The target is a glyoxalase-like domain-containing protein from an unclassified Lysobacter.

Target sequence: MTQLSAAAVMFVDNVDRISAFYRGVAAMTVVHADDEHVVLEAAGFQLIVHAIRYSDAGETTTYPLREDGCIKLCLPVSDIDTARSVAVGLGGELWPPEREWQARGVRVCDGRDPEGNVFQLRQSVS

Starting nanobody, numbered sequentially along the chain: EVQLVESGGGLVQAGGSLRLSCVASGITISNNILAWYRQPPGNERDWVATITETETYYADSVKGRFTVSRDNAKNTLYLQMNSLEPEDTATYYCWDADSYIWGQGTLVTVSS

Here is the predicted structure of the unmutated complex.
């Protein structure tokens, strides 16, 4: 039986660093890895972290925040407070607690990954 | 059952060194994302160092003095702490991001 998961492909400069970030922060599982991409999975969703073939990878040491992206990853986590500490340790950050919001039993916090991509974490509060 | 047990803490004079160990049982940690955190008395738990399969990261306050490493054959995470300062006094915890398990902590006291 073949089951297809919903997926997104994310093109990044450093596949190892970005995949480690989402693996650690959002507790995603590595289901495939090679020189060009890593496939992460959680909750029936796959995030495909793929190398940019024409990137200036290795020349970029800082990344501006990419607030104008047309798509934002929204990933479930069990504990935003733990994820905040983990994010710092993997080269990104979550916004401070006063920028969190809550609706319908879901606590929400945005953050940035090591390459400046904005993402969101969601935690059930019940 | 997954378990992380820290050891190697103790009392040390400023300028001294300690090596902390975190032994994992119930899982193999050889490619896991592992980290050290510390909690100074009366304060929040702060990140210290992270090791991934390919990289290491350090908090600014410990760069150049602390080194994180792992020994896959012994299923153990290490933190080598050199040039210790009184501000390094804290309970040190190891963390396995892949299993979301914390250790129980080991106390480090740095006297002036």
């Amino acid at each position: 039986m073949t089951q297809l998961s919903a997926a997104a492909v994310m093109f990044v400069d450093n596949v190892d660093r970005i995949s480690a970030f989402y693996r650690g922060v959002a507790a995603m599982t590595v289901v495939h890895a090679d020189d060009e991409h890593v496939v992460l999975e959680a909750a029936g969703f796959q995030l495909i972290v793929h190398a940019i073939r024409y990137s200036d990878a290795g020349e970029t040491t800082t990344y501006p925040l990419r607030e104008d992206g047309c798509i934002k990853l929204c990933l479930p986590v069990s504990d935003i407070d733990t994820a905040r500490s983990v994010a710092v340790g993997l080269g990104g950050e979550l916004w401070p607690p006063e920028r969190e919001w809550q609706a319908r039993g879901v606590r929400v916090c945005d953050g940035r990954d090591p390459e400046g991509n904005v993402f969101q974490l969601r935690q059930s509060v019940s | 059952e997954v378990q992380l047990v820290e050891s190697g803490g103790g009392l040390v004079q400023a300028g001294g060194s300690l090596r902390l160990s975190c032994v994992a049982s119930g899982i193999t940690i050889s490619n896991n994302i592992l980290a050290w955190y510390r909690q100074p008395p009366g304060n929040e738990r702060d990140w210290v160092a992270t090791i991934t399969e390919t990289e290491t990261y350090y908090a600014d306050s410990v760069k150049g003095r602390f080194t994180v490493s792992r020994d896959n054959a012994k299923n153990t995470l290490y933190l080598q702490m050199n040039s210790l300062e009184p501000e390094d006094t804290a309970t040190y915890y190891c963390w396995d991001a892949d299993s979301y398990i914390w250790g129980q902590g080991t106390l480090v006291t740095v006297s002036s």

The structures here are modelled, and every effect on binding is a prediction drawn from them, not a measurement.

Thr52→Pro, in the binder's CDR2, is predicted to bind worse than the starting design. Thr52 only grazes the target's Ala20 and Leu90, and the proline variant has no reliable placement on the target. With so little direct contact at stake, the cost may come from proline restricting the loop's backbone.

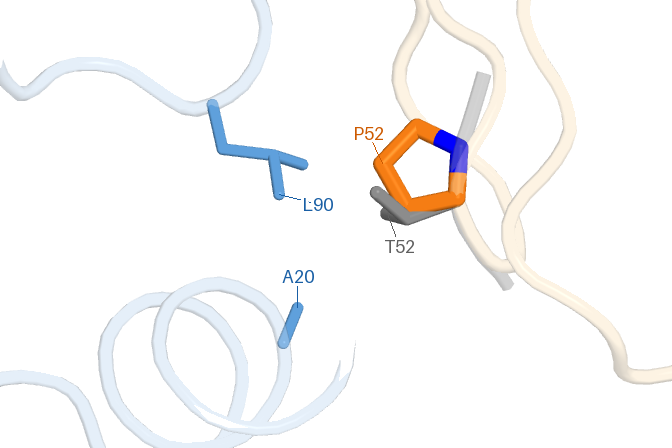
Thr52→Pro near Ala20 and Leu90, with the old side chain in gray, the new one in orange and target residues in blue. Each close-up shows one of several predicted models, with close polar atoms joined by dashes; some don't hold up in repeat predictions, and the text doesn't count them.

Thr54→Ser, also in CDR2, leaves the modelled interaction about as strong as before. Either side chain just brushes the target's Asp16, so the threonine methyl group seems to contribute little. The binder's Tyr57 loses its hydrogen bond to target Arg17 without evident cost, and the starting design remains the running best.

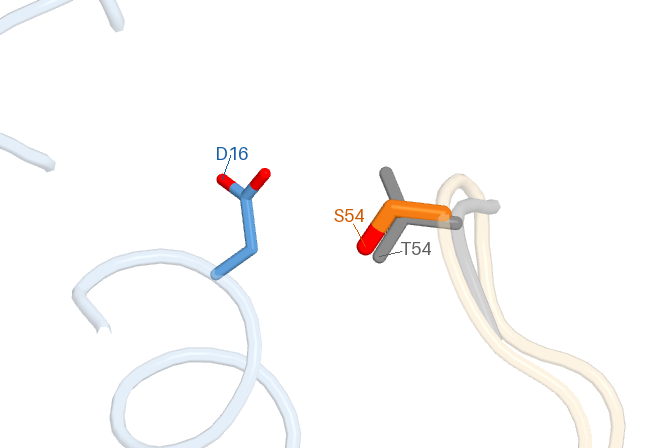
Thr54→Ser beside the target's Asp16.

With Ile33→Tyr in CDR1, the nanobody is far less likely to bind, by the model. Ile33 rests against the target's Ala20, Arg23 and Leu90, spanning two helical stretches. The variant cannot be placed with confidence, so its contacts are unknown, but a long, rigid aromatic side chain plausibly overfills a space that suits isoleucine.

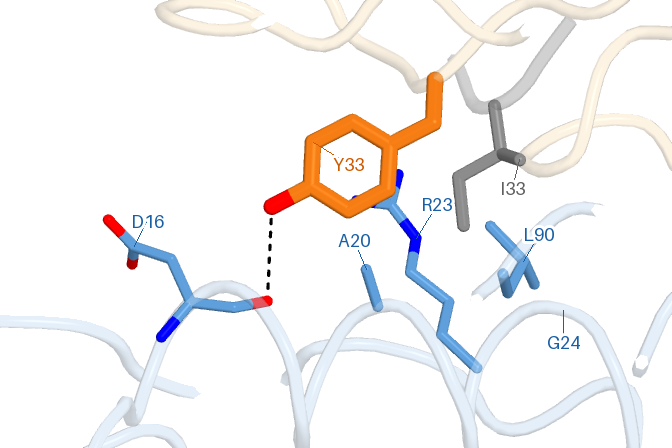
Ile33→Tyr among the target's Ala20, Arg23, Gly24 and Leu90.

Trp95→Asp, in CDR3, is computed to be strongly unfavorable. The tryptophan lies against the target's Thr82 and Val86, and no dependable bound arrangement emerges with aspartate. A likely explanation is that a short, charged group cannot cover these methyl-bearing side chains as a broad ring does, and is itself costly to bury.

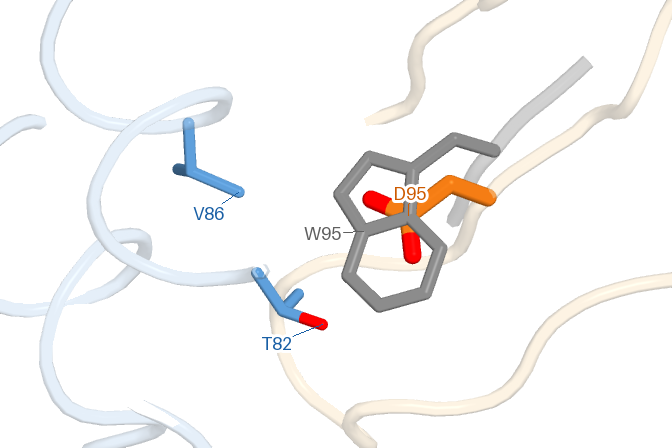
Trp95→Asp with the target's Thr82 and Val86.

Tyr100→Met, further along CDR3, makes little difference to predicted binding and is not kept. Tyr100 hydrogen-bonds to the backbone of target Gly24 and Val25 and leans on Ala27, in a loop. Methionine retains only a faint contact with Ala27, which suggests that the tyrosine's hydrogen bonds bring little net benefit.

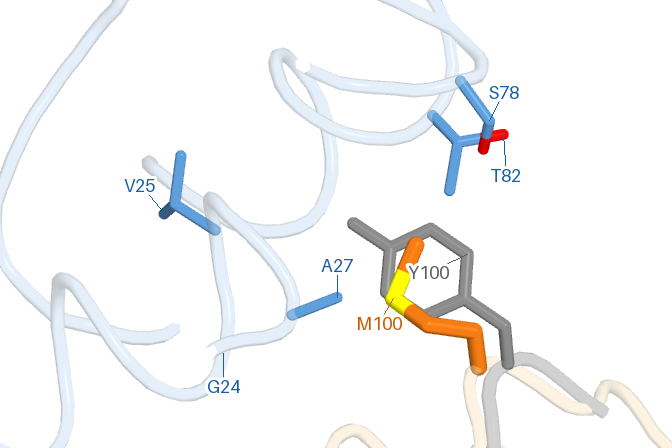
Tyr100→Met near the target's Gly24, Val25 and Ala27.

The CDR2 edit Tyr57→Phe is computed to be roughly neutral, so the running best stands. Removing the hydroxyl removes the hydrogen bond to the target's Arg17, leaving a ring that skims Arg17 and Gly89. The bond appears dispensable, perhaps because water can satisfy the arginine about as well.

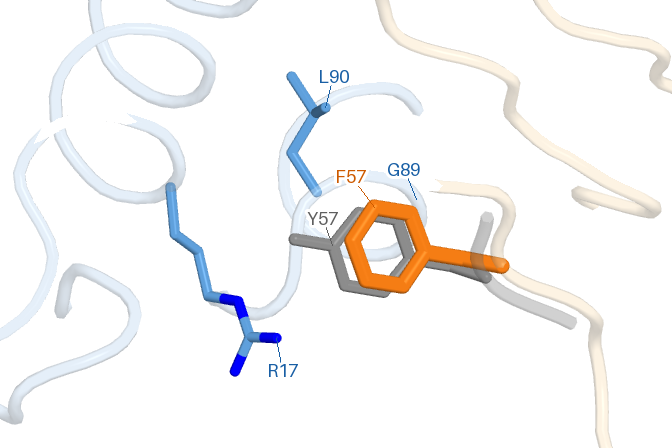
Tyr57→Phe with the target's Arg17, Gly89 and Leu90.

Tyr100→Ser is predicted to bind about as well as the running best and is not carried forward. Serine makes no lasting contact in place of the tyrosine's with target Gly24, Val25 and Ala27. The binder's Ile33 also comes off target Leu90, and its Trp95 off target Thr82. In this setting, the model apparently does not require a large side chain at position 100.

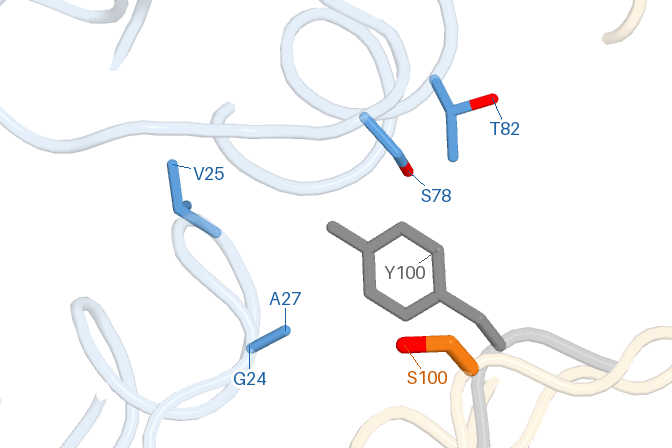
Tyr100→Ser near the target's Gly24, Val25 and Ala27.

After Asn32→Ser in CDR1, the modelled interaction is essentially unchanged, and Asn32 stays. Both small polar side chains sit at the very edge of contact with the target's Arg23. Packing is again lost between binder Ile33 and target Leu90 and between binder Trp95 and target Thr82, so these particular contacts look expendable.

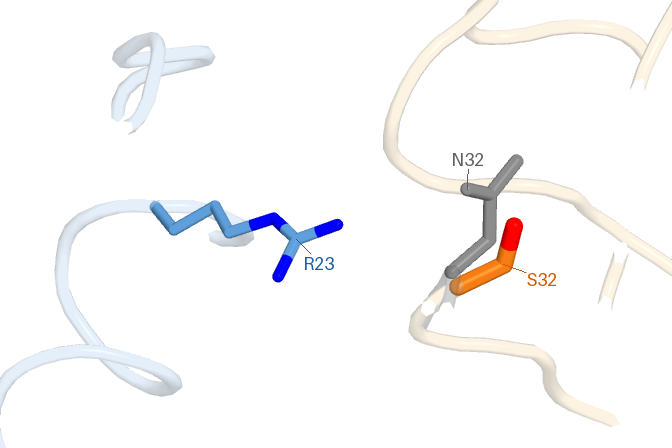
Asn32→Ser beside the target's Arg23.

Tyr100→Phe is predicted to destabilize the complex. Phenylalanine lacks the hydroxyl that lets tyrosine bond to the backbone of target Gly24 and Val25, and the variant's position on the target is uncertain. Yet methionine and serine give up the same bonds without penalty, so the contacts do not explain this result.

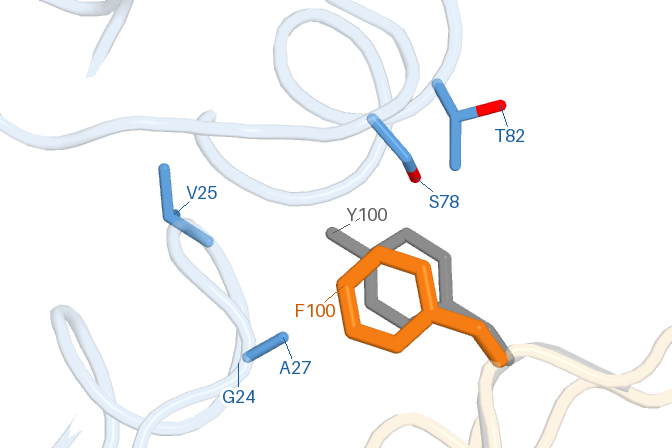
Tyr100→Phe near the target's Gly24, Val25 and Ala27.

Thr50→Val, in CDR2, has no clear effect on predicted binding and is set aside. Valine has threonine's shape without its hydroxyl, and a hydrogen bond to the backbone of target Gly89 becomes simple packing. The binder's Tyr37 and Trp95 gain packing against target Val86 and Gly24, respectively, while its Ile33 leaves target Leu90 and its Glu55 and Tyr57 both release target Arg17. These gains and losses may cancel.

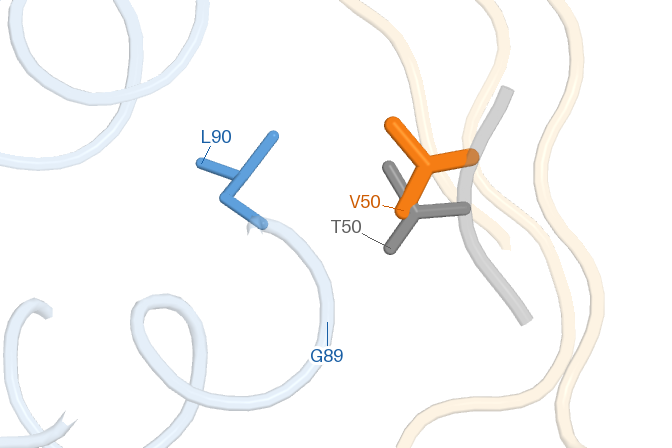
Thr50→Val beside the target's Gly89 and Leu90.

Ile33→Thr in CDR1 and Asp98→Ala in CDR3, made together, leave the modelled interaction much weaker. In the running best, Ile33 sits against the target's Ala20, Arg23 and Leu90, and Asp98 forms a salt bridge with that same arginine. The variant yields no trustworthy arrangement. Reduced nonpolar packing, the missing charge or both could be responsible, since the edits are not separated.

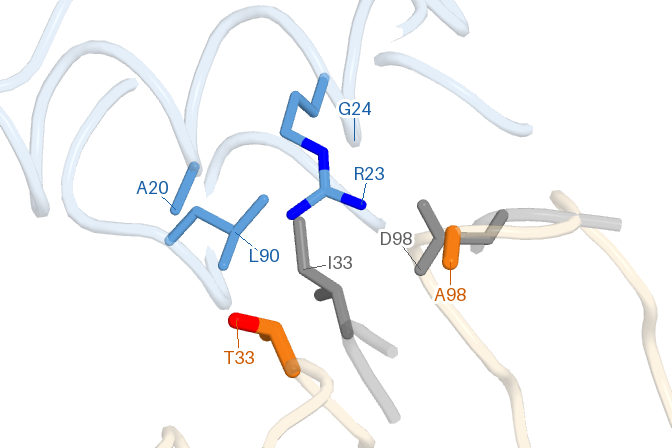
Ile33→Thr and Asp98→Ala with the target's Ala20, Arg23, Gly24 and Leu90.

With Glu55→Leu in CDR2, the nanobody is about as likely to bind, by the model, and the running best keeps its glutamate. The salt bridge to target Arg17 gives way to leucine packing against Asp16 and Arg17, and the binder's Tyr57 loses its hydrogen bond to that arginine. Contact with the carbon portions of these charged side chains may make up for the lost ion pair.

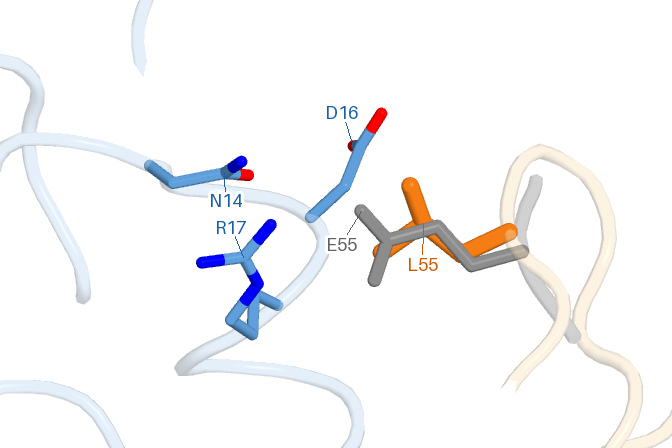
Glu55→Leu near the target's Asn14, Asp16 and Arg17.

Tyr57→Asn is predicted to bind better, and this variant becomes the running best. The tyrosine's hydrogen bond to target Arg17 disappears, and the shorter asparagine has no persistent contact with the target. Elsewhere, binder Thr54 settles against target Asp16, while binder Tyr100 loses its bond to the backbone of target Val25. Since phenylalanine is neutral here, removing the ring may let CDR2 sit more comfortably, though the contacts offer only indirect support.

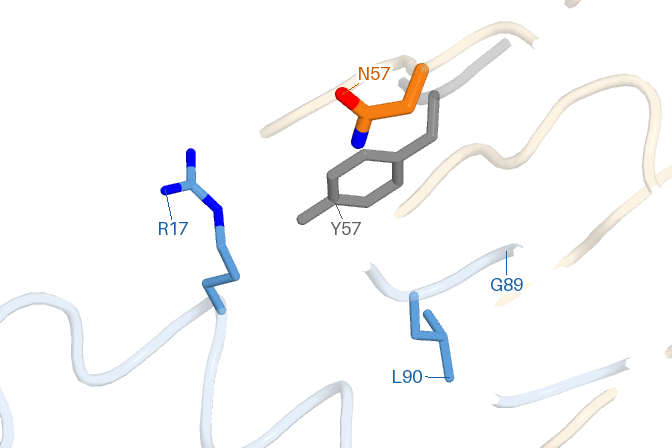
Tyr57→Asn with the target's Arg17, Gly89 and Leu90.

Adding Thr50→Asn and Asp98→Ser together is predicted to stabilize the complex, and both join Asn57 in the running best. Asn50 preserves the hydrogen bond to the backbone of target Gly89, without the threonine's packing there. Ser98 gives up the salt bridge to target Arg23 and finds no regular partner. The binder's Tyr100 regains its backbone bond to target Val25 and now packs against Val25 and Val77, while its Trp47 loses contact with target Val88. Neither edit can be credited alone, but the Asp98 salt bridge is evidently not required in this model.

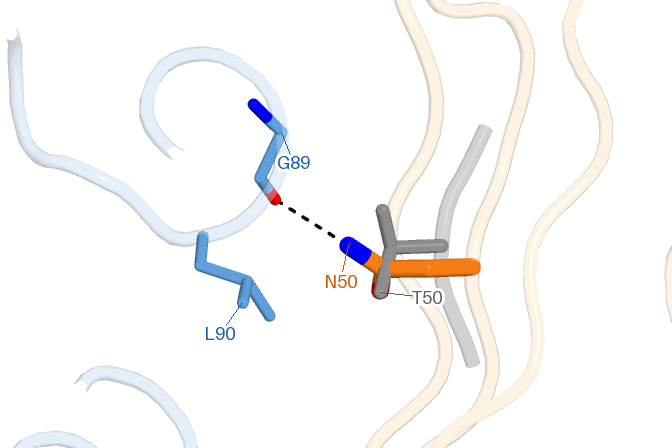
Thr50→Asn beside the target's Gly89 and Leu90.

With Tyr100→Arg, the modelled interaction gets stronger, and the edit enters the running best. The tyrosine here bonds to the backbone of target Val25 and lies against Val25, Ala27, Val77 and Thr82. Arginine instead bonds to the backbone of target Gly24 and keeps the Ala27 contact, while binder Trp102 comes off target Thr82. Its positive charge may suit backbone carbonyls where the helix gives way to a loop, something methionine, serine and phenylalanine cannot offer, although those edits belong to an earlier background.

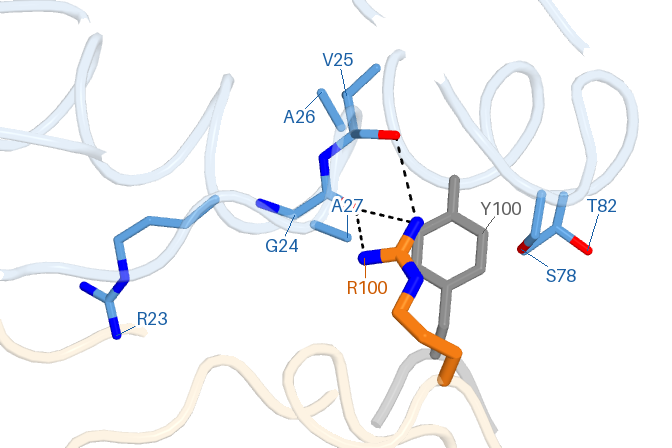
Tyr100→Arg near the target's Gly24, Val25, Ala27 and Thr82.

Ala97→Thr, in CDR3, is computed to be unfavorable relative to the running best. Alanine only lightly meets the target's Arg23 and Gly24, whereas threonine presses against Gly24. A branched side chain may crowd the helix here, or bring a hydroxyl into a spot without a good partner.

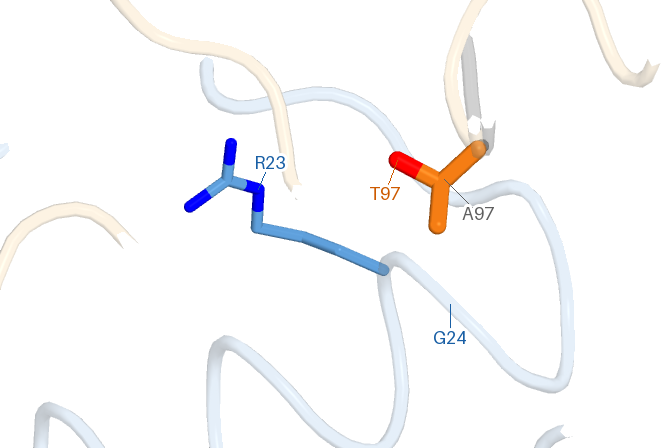
Ala97→Thr beside the target's Arg23 and Gly24.

Ala97→Tyr weakens the modelled interaction, so the running best keeps Ala97. The ring reaches well beyond alanine to contact the target's Gly24, Val86 and Leu90. However, the binder's framework Tyr37 loses its packing against target Ser85 and its hydrogen bond to the backbone of Val86. Together with the threonine result, this suggests that added bulk at position 97 disturbs the fit even as it adds contact.

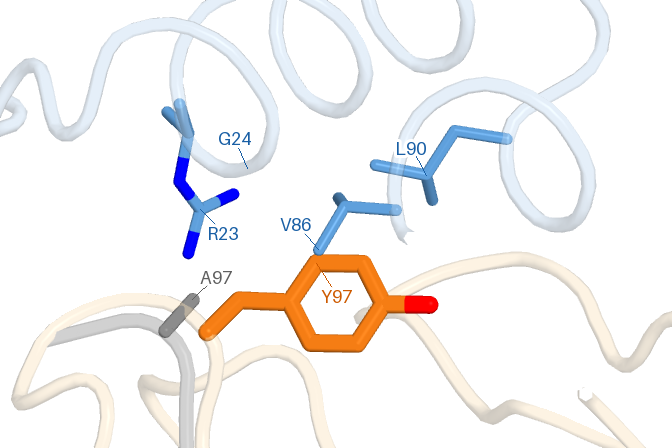
Ala97→Tyr among the target's Arg23, Gly24, Val86 and Leu90.

The CDR2 edit Glu53→Trp is predicted to bind far worse. In the running best, Glu53 forms a salt bridge with the target's Arg23, and with tryptophan the model settles on no convincing complex. Losing the charge may matter now that binder Asp98 is gone, but the bulk of the new ring could also be the cause.

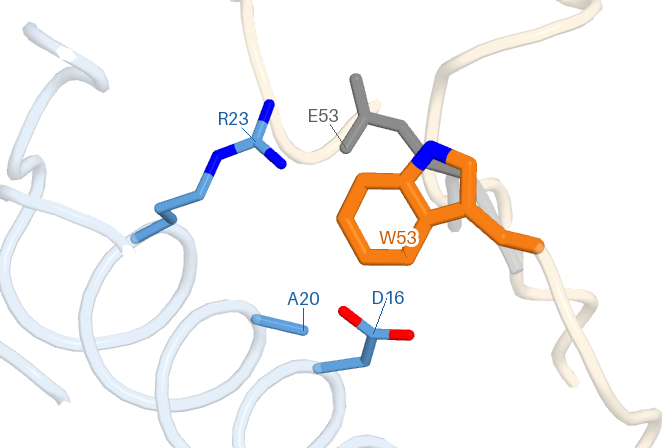
Glu53→Trp near the target's Asp16, Ala20 and Arg23.

The best design overall carries Thr50→Asn, Tyr57→Asn, Asp98→Ser and Tyr100→Arg. It is predicted to bind far better than the starting nanobody, with moderate confidence in the modelled interface.

Final sequence: EVQLVESGGGLVQAGGSLRLSCVASGITISNNILAWYRQPPGNERDWVANITETETNYADSVKGRFTVSRDNAKNTLYLQMNSLEPEDTATYYCWDASSRIWGQGTLVTVSS

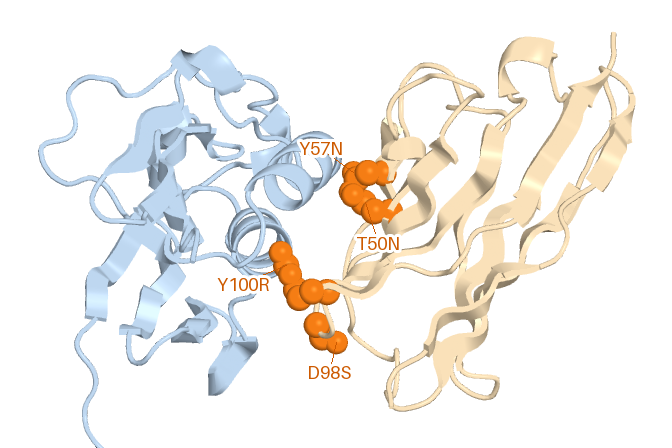
The whole final complex, with the target in pale blue, the binder in pale orange and the side chains that differ from the start as orange spheres.

The predictions favor a binder that covers two helical stretches of this target with closely fitted nonpolar side chains. These are an aliphatic Ile33 against target Ala20 and Arg23, and a broad aromatic Trp95 against target Thr82 and Val86. The framework takes part too, although these positions are untested: Tyr37 bonds to the backbone of target Ser85 and Val86, and Trp47 rests on target Gly89.

Around that center, the predictions favor arginine at binder position 100, reaching the backbone of target Gly24, and a small asparagine over an aromatic ring at 57. They also favor Asn50, which bonds to the backbone of target Gly89, in combination with Ser98. Acidic Glu53 and Glu55 pair with the target's Arg23 and Arg17, respectively, though leucine does about as well at 55 in the starting background.

The changes to avoid, by the model, are tyrosine at binder position 33, Thr33 combined with Ala98, proline at 52, tryptophan at 53, aspartate at 95, phenylalanine at 100, and larger replacements for Ala97 such as threonine or tyrosine. Extra contact alone is a poor guide, since several of the predicted gains come as a hydrogen bond, a salt bridge or some packing is given up.